# Designing a nanobody against a Planctomycetota peroxiredoxin

The target is a thioredoxin-dependent peroxiredoxin from Planctomycetota: MASLQVGDLVPDLSGTDQSGRTVRLSDFRGQCVVLFFYPKNNTPVCTQEACRFRDLHEEFVEENTVVIGVSGDSEASHQQFADKQRLPYVLISDSAGTWRGAFGVPRMLALFPGRVTYVVDPEGRIRHITNSAMNAQRHVDEAREAVRAIRGQAGG

The starting nanobody, numbered sequentially along its chain: QVQLQESGGGLVQAGGSLRLSCAASGRITFITRMGWYRQAPGKERELVATILYSGRTKYADSVRGRFTIARDNAKNTVYLQMNSLNPEDTAVYYCNARNVYNYYRDSADYWGQGTQVTVSS

A model of the two together, with the target as the first chain:
């Protein structure tokens, strides 16, 4: 499948968060969205990434930005992960791979689910992509910079 | 529900110092922001300082350089070191905390009961 690129309109996907609520990407038009795909709950790099997004969460909120994590783990696993790590943002259960498929998320070494973060502007277009298997901090730092750049352009 | 317990207020001479603290307790999920506000008689409540979980701070112009805000994330406690106090700093000081209850931006702000700071000339 072709990967989505910077400038592409994100598909209007819906999925279920860790509490069983339905989440639609189109509900966030008017806000930036940081959508980070990660391989698996409760692993070291994934936990570092999720916790850094948590630690900086209010900075994203102040920039009118929603943070959404996506992995193939179950809703129950996401609930446990969010409770354990005190995650204040949405985790989508992509057990069928529908979200990864629609984005064309690159695989790691052609074998494993990739670690890729998409920054989406208020019109629903991708403005930045971070693809890094092992550098959790880079995903969060690049997302923060991209959101700030989008808000600076929109504000004038 | 979150409860905020303030301490450290009192009477001090101009040029003096006070250190306020405020501990959050109760059903805490994740406190993203803590801060101090103040209200002098006949005036609206105004921001003094805030601090995010990340350590990022913001200060009112009137206190910049004299007041320092800090937080201990493990204890859910915020501090305000107030130096070079002057009579215009006299007010009731309120602790504020924002707790995020669920991951879809559902949050609430909580307020302490306030602690009086009085600066005599």
């Amino acid at each position: 499948m072709a990967s989505l690129q910077v400038g592409d309109l994100v598909p209007d996907l819906s999925g279920t968060d860790q509490s069983g609520r339905t989440v639609r990407l189109s509900d966030f038009r008017g806000q930036c969205v940081v959508l980070f795909f990660y391989p698996k709950n409760n692993t070291p790099v994934c936990t570092q990434e999720a916790c850094r997004f948590r630690d900086l969460h209010e900075e994203f909120v102040e920039e009118n930005t929603v943070v959404i994590g996506v992995s193939g783990d179950s809703e129950a696993s996401h609930q446990q992960f969010a409770d354990k790590q005190r995650l204040p943002y949405v985790l989508i259960s992509d057990s069928a791979g529908t979200w990864r498929g629609a984005f064309g998320v690159p695989r790691m070494l052609a074998l494993f689910p990739g670690r890729v973060t998409y920054v989406v502007d208020p019109e629903g277009r991708i403005r930045h992509i971070t693809n890094s298997a092992m550098n959790a901090q880079r995903h969060v730092d690049e997302a923060r910079e991209a959101v700030r750049a989008i808000r600076g352009q929109a504000g004038g | 529900q979150v409860q905020l317990q303030e301490s450290g207020g009192g009477l001090v001479q101009a040029g003096g110092s006070l250190r306020l603290s405020c501990a959050a307790s109760g059903r805490i999920t994740f406190i993203t922001r803590m801060g101090w506000y103040r209200q002098a008689p006949g005036k609206e409540r105004e921001l003094v300082a805030t601090i995010l979980y990340s350590g990022r701070t913001k200060y009112a112009d009137s206190v910049r350089g004299r007041f320092t805000i800090a937080r201990d994330n493990a204890k859910n406690t915020v501090y305000l070191q107030m130096n070079s106090l002057n009579p215009e700093d006299t007010a009731v000081y309120y602790c504020n905390a924002r707790n995020v209850y669920n991951y879809y931006r559902d949050s609430a702000d909580y307020w302490g009961q306030g602690t009086q700071v009085t600066v005599s000339s």

All structures here, and all verdicts on whether binding rises or falls, are computed rather than measured.

## CDR1 and the helix at Arg54 and Glu58

The first candidate makes one substitution in the binder, T32H, and the predicted outcome is a decline in binding. Thr32, in CDR1, hydrogen-bonds to the target's helical Glu58 and rests against it. With histidine, the model cannot place the nanobody reliably. The ring may be too bulky for a spot this close to the helix.

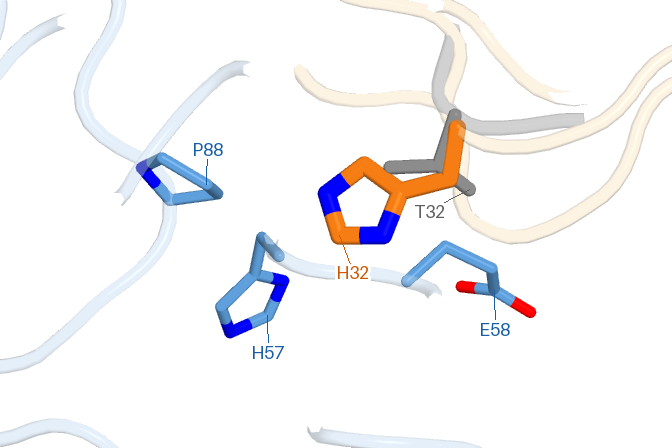
T32H overlaid on the earlier pose near target His57, Glu58 and Pro88, with the old side chain gray, the new one orange and target residues blue. Only one of the repeated predictions is pictured each time, with dashes for its possible hydrogen bonds; the text goes by what most predictions agree on, which may be fewer bonds.

With F30Y, predicted affinity falls. The binder's Phe30 lies against target Arg54, whose long side chain offers a good surface for an aromatic ring. Tyrosine adds only a hydroxyl, yet no dependable binding arrangement emerges. Perhaps that polar tip lacks room or a partner.

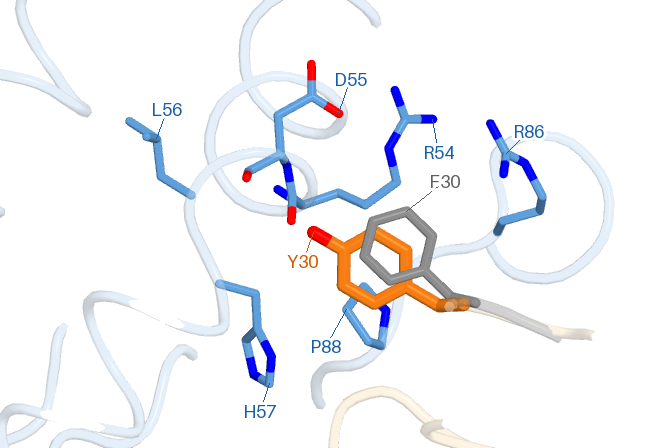
F30Y overlaid on the earlier pose, near target Arg54, His57 and Pro88.

## Contacts across the three loops

According to the model, combining S54F, Y103R and Y104D decreases binding. In CDR2, Ser54 hydrogen-bonds to target Glu59. In CDR3, Tyr103 covers target Gln18, Pro88 and Tyr89, while Tyr104 leans on Arg21 and Val90. The candidate gives up a hydrogen-bond donor and trades two broad rings for charges. Its position on the target becomes uncertain, and no single substitution can be blamed.

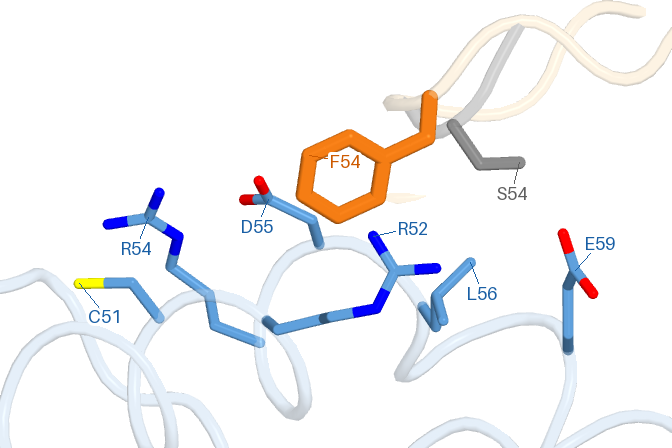
S54F overlaid on the earlier pose, near target Arg54, Asp55 and Glu59.

Next come R33N, L52M and R56Y, and the expected result is weaker binding. The binder's Arg33 and Arg56 form salt bridges with target Glu58 and Glu62, respectively, and its Leu52 touches Glu58. The new complex is not modelled convincingly. Removing two positive charges opposite an acidic helix is a plausible cause, though the methionine could also contribute.

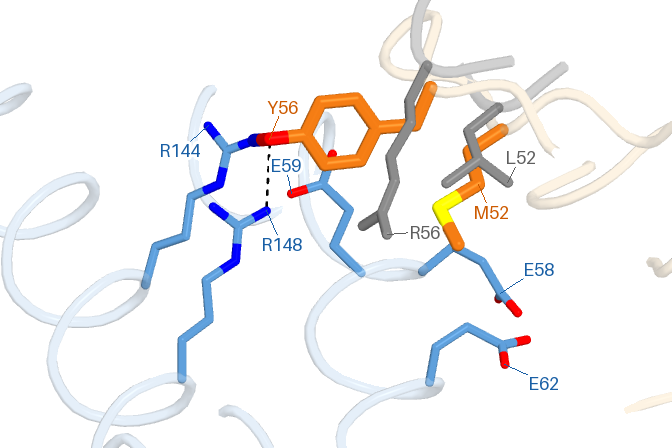
R56Y and L52M beside target Glu58, Glu59 and Glu62.

With F30Y, I31S and Y53F together, computed affinity drops. The binder's Ile31 has no consistent target contact, but Phe30 meets target Arg54 and Tyr53 meets Asp55. Again the nanobody finds no clear placement. F30Y is already unfavorable alone, so this says little about the other two.

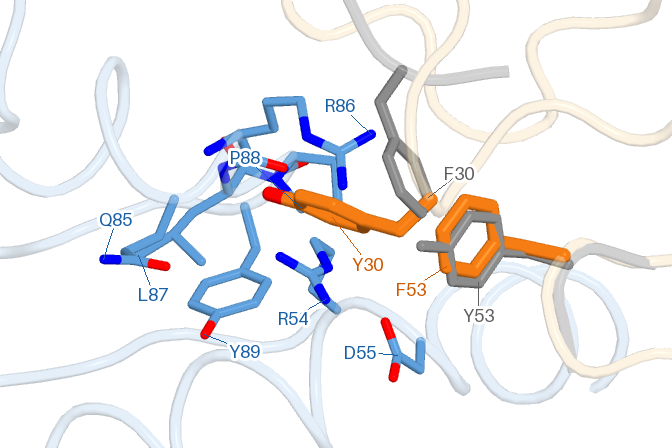
F30Y and Y53F overlaid on the earlier pose, near target Arg54, Asp55 and Arg86.

The model indicates that Y53H reduces binding. Histidine keeps a ring at this CDR2 position, but the docking becomes unreliable. Its smaller, more polar ring may not reproduce the way tyrosine lies against target Asp55.

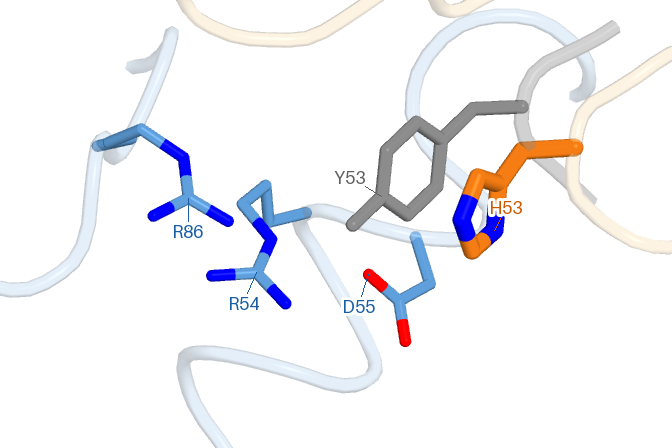
Y53H beside target Arg54, Asp55 and Arg86.

The next candidate carries F30V, S54K and Y103K, and the prediction is a decline. It removes the rings facing target Arg54 and Pro88, along with the serine that bonds to Glu59. Lysine might seem a natural partner for that glutamate, but the trio yields no trustworthy complex, and the individual effects cannot be separated.

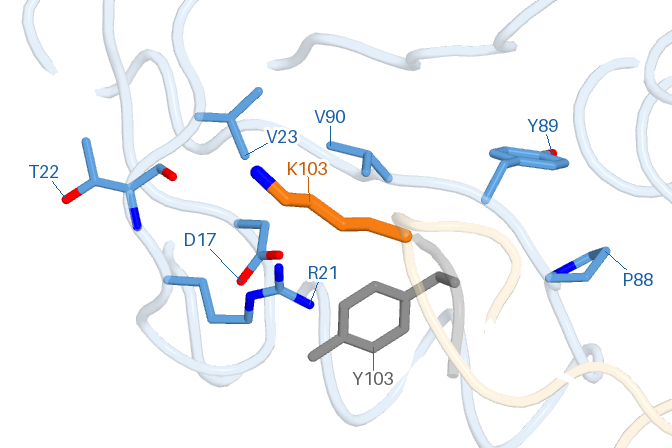
Y103K overlaid on the earlier pose, near target Pro88, Tyr89 and Val90.

## The loop around Pro88

With Y103F, affinity is predicted to go down. Phenylalanine retains the ring that Tyr103 sets against the target's loop residues Gln18, Pro88 and Tyr89, yet the binding geometry is left unresolved. The hydroxyl seems to matter, although the starting contacts show no hydrogen bond that would explain why.

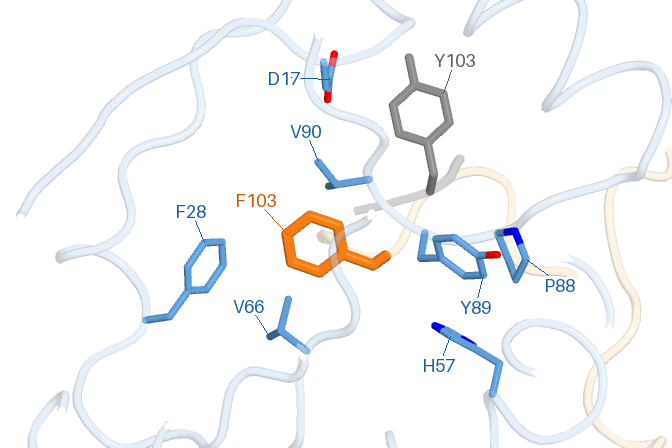
Y103F near target Pro88, Tyr89 and Val90.

In the model, F30P weakens binding. Proline removes the aromatic face presented to target Arg54 and constrains the CDR1 backbone, and either could account for the lack of a settled pose. Since tyrosine also fares worse, this position appears to suit phenylalanine quite specifically. The starting nanobody remains the best design so far.

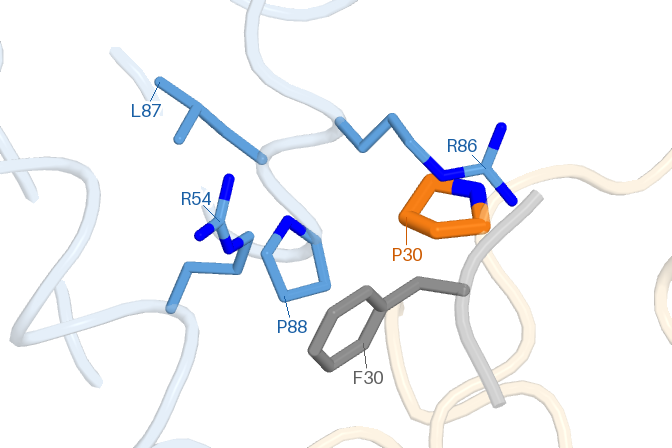
F30P near target Arg54, Arg86 and Pro88.

## Around Glu58 and Asp17

Another candidate introduces T32S, and the predicted outcome is an improvement. Serine keeps both the hydrogen bond and the close contact with target Glu58 while shedding a methyl group. Elsewhere, the binder's Leu52 gains contact with Glu59, and its Arg56 loses the salt bridge to Glu62. Taken with the histidine result, this suggests that space at position 32 is tight. T32S is carried forward.

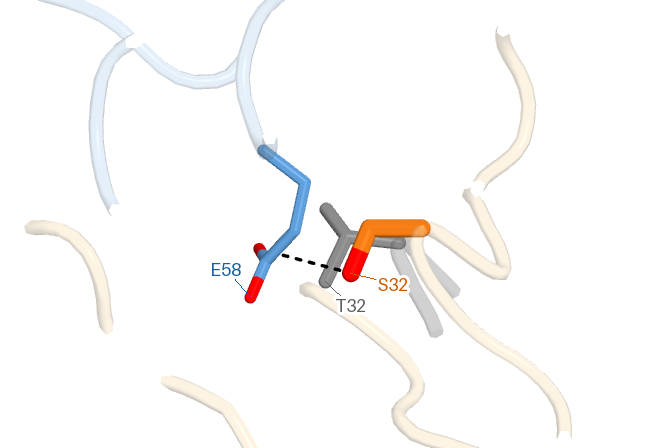
T32S beside target Glu58.

With L52Y, Y53F and Y104F added, modelled affinity falls sharply. In the best design so far, Leu52 touches target Glu58, Glu59 and Glu62, Tyr53 rests on Asp55, and Tyr104 hydrogen-bonds to Asp17 on a strand. The candidate has no credible placement. Phenylalanine cannot supply Tyr104's side-chain hydrogen bond, and a ring at 52 may crowd the helix, but neither effect is isolated. All three are dropped.

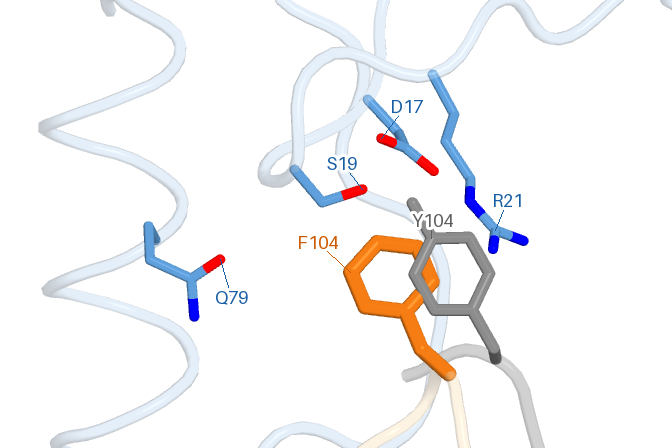
Y104F near target Asp17, Ser19 and Arg21.

According to the model, S32G greatly increases binding. Glycine loses serine's hydrogen bond and only grazes target Glu58. The binder's Arg33 also loses its salt bridge to Glu58, while Arg56 recovers the one to Glu62. These contacts do not explain so large a gain. Less bulk or a freer backbone may help the loop settle. This becomes the best design so far.

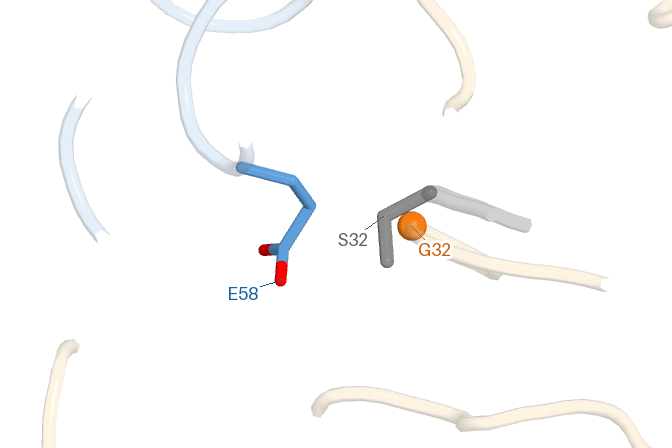
S32G beside target Glu58.

## CDR1 and CDR2 along the helix

Three substitutions follow, T29F, G32S and L52T, and the computed outcome is stronger binding. Where Thr29 only brushed target Arg86, Phe29 spreads across Arg86, Leu87 and Pro88, a largely nonpolar surface suited to a ring. Ser32 restores the hydrogen bond to Glu58. Thr52 still touches Glu58 and adds a hydrogen bond to Glu59, which leucine's side chain cannot make.

Nearby, the binder's Phe30 picks up target His57, and Arg33 again meets Glu58 in a salt bridge. Ser54 loses some contact with Glu59, and Arg56 no longer sits near the target's like-charged Arg148. All three substitutions are kept, with the credit shared, so this does not show that serine beats glycine at 32.

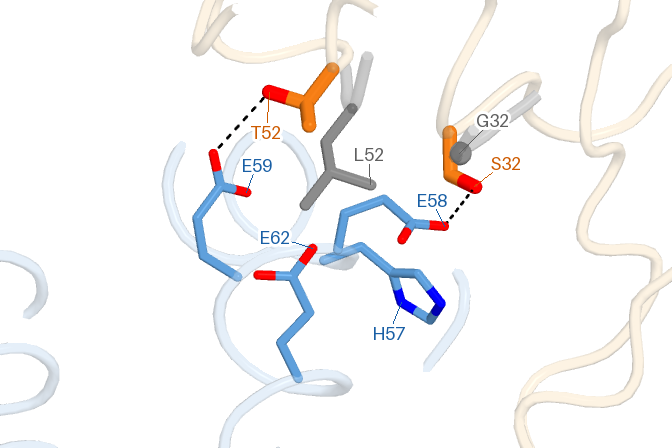
L52T and G32S beside target His57, Glu58, Glu59 and Glu62.

With T52R, predicted affinity decreases. Arginine replaces threonine's hydrogen bond with salt bridges to target Glu59 and Glu62, but also comes close to the positive Arg144. Meanwhile, the binder's Arg56 loses its packing against Glu59 and its bridge to Glu62. The two arginines appear to compete for the same partners, so new salt bridges need not be a net gain. Thr52 stays.

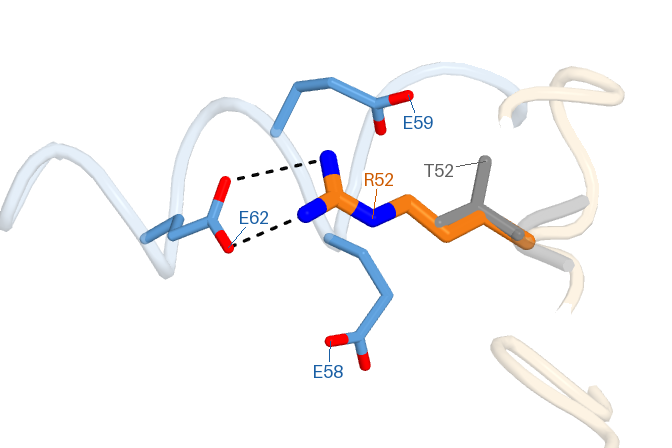
T52R beside target Glu58, Glu59 and Glu62.

## CDR1 and CDR2 at Arg54 and Asp55

The model has F30Y, Y53D and S54D together reducing binding by a wide margin. Beforehand, the binder's Phe30 contacts target Arg54, His57 and Pro88, and Tyr53 lies on Arg54 and Asp55. Ser54 hydrogen-bonds to Glu59 and, backbone to backbone, to Asp55. Afterward, no reliable complex is found. Two new aspartates probably repel the acidic helix, although F30Y may share the blame. None is kept.

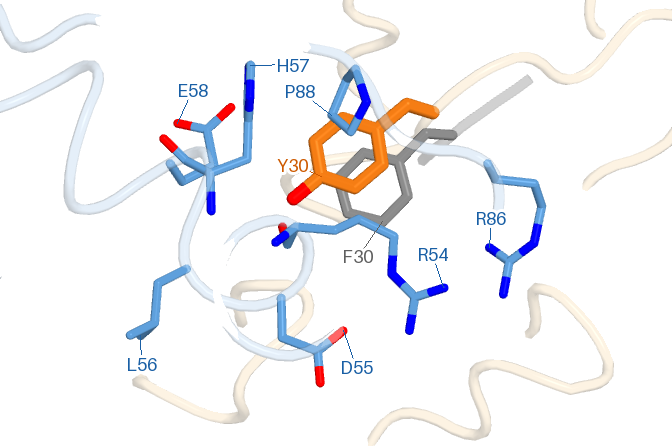
F30Y overlaid on the earlier pose, near target Arg54, His57 and Pro88.

## What this target wants

The best design overall differs from the start by T29F, T32S and L52T. Its interface is modelled with confidence, and it is predicted to bind far better than the original.

Its sequence is: QVQLQESGGGLVQAGGSLRLSCAASGRIFFISRMGWYRQAPGKERELVATITYSGRTKYADSVRGRFTIARDNAKNTVYLQMNSLNPEDTAVYYCNARNVYNYYRDSADYWGQGTQVTVSS

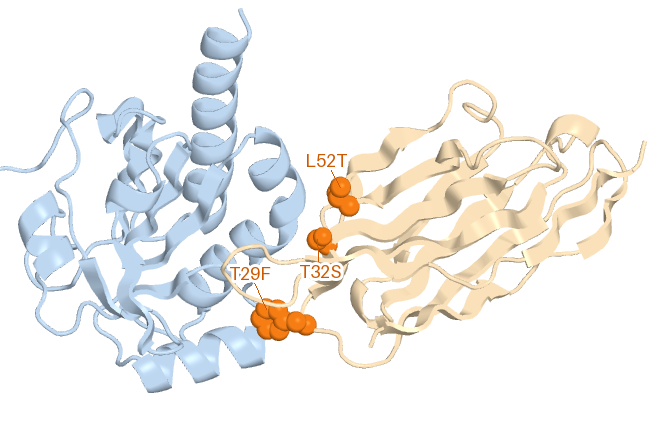
The final complex, with the target pale blue, the binder pale orange and the side chains that differ from the start as orange spheres.

At the target's acidic helix, the predictions favor small side chains backed by well-spaced arginines. Binder position 32 does best with serine or glycine opposite Glu58, while Thr52 and Ser54 offer short hydrogen-bond donors to Glu59. Arg33 and Arg98 pair with Glu58, and Arg56 pairs with Glu59 and Glu62.

Beside that helix, the predictions favor aromatic rings: Phe29 on the target's Arg86 to Pro88 loop, Phe30 against Arg54, His57 and Pro88, and Tyr53 over Arg54 and Asp55. In CDR3, Tyr103 covers target Gln18 and Val90, and Tyr104 bonds to Asp17. Val100 adds contact with His57 and Pro88, and Arg105 bonds to the backbone of Thr65, though neither is varied here.

The predictions argue against bulk at 32, an extra arginine at 52 and, less directly, acidic residues at 53 and 54. They also discourage seemingly mild ring swaps, since F30Y, Y53H and Y103F each lower predicted binding on their own.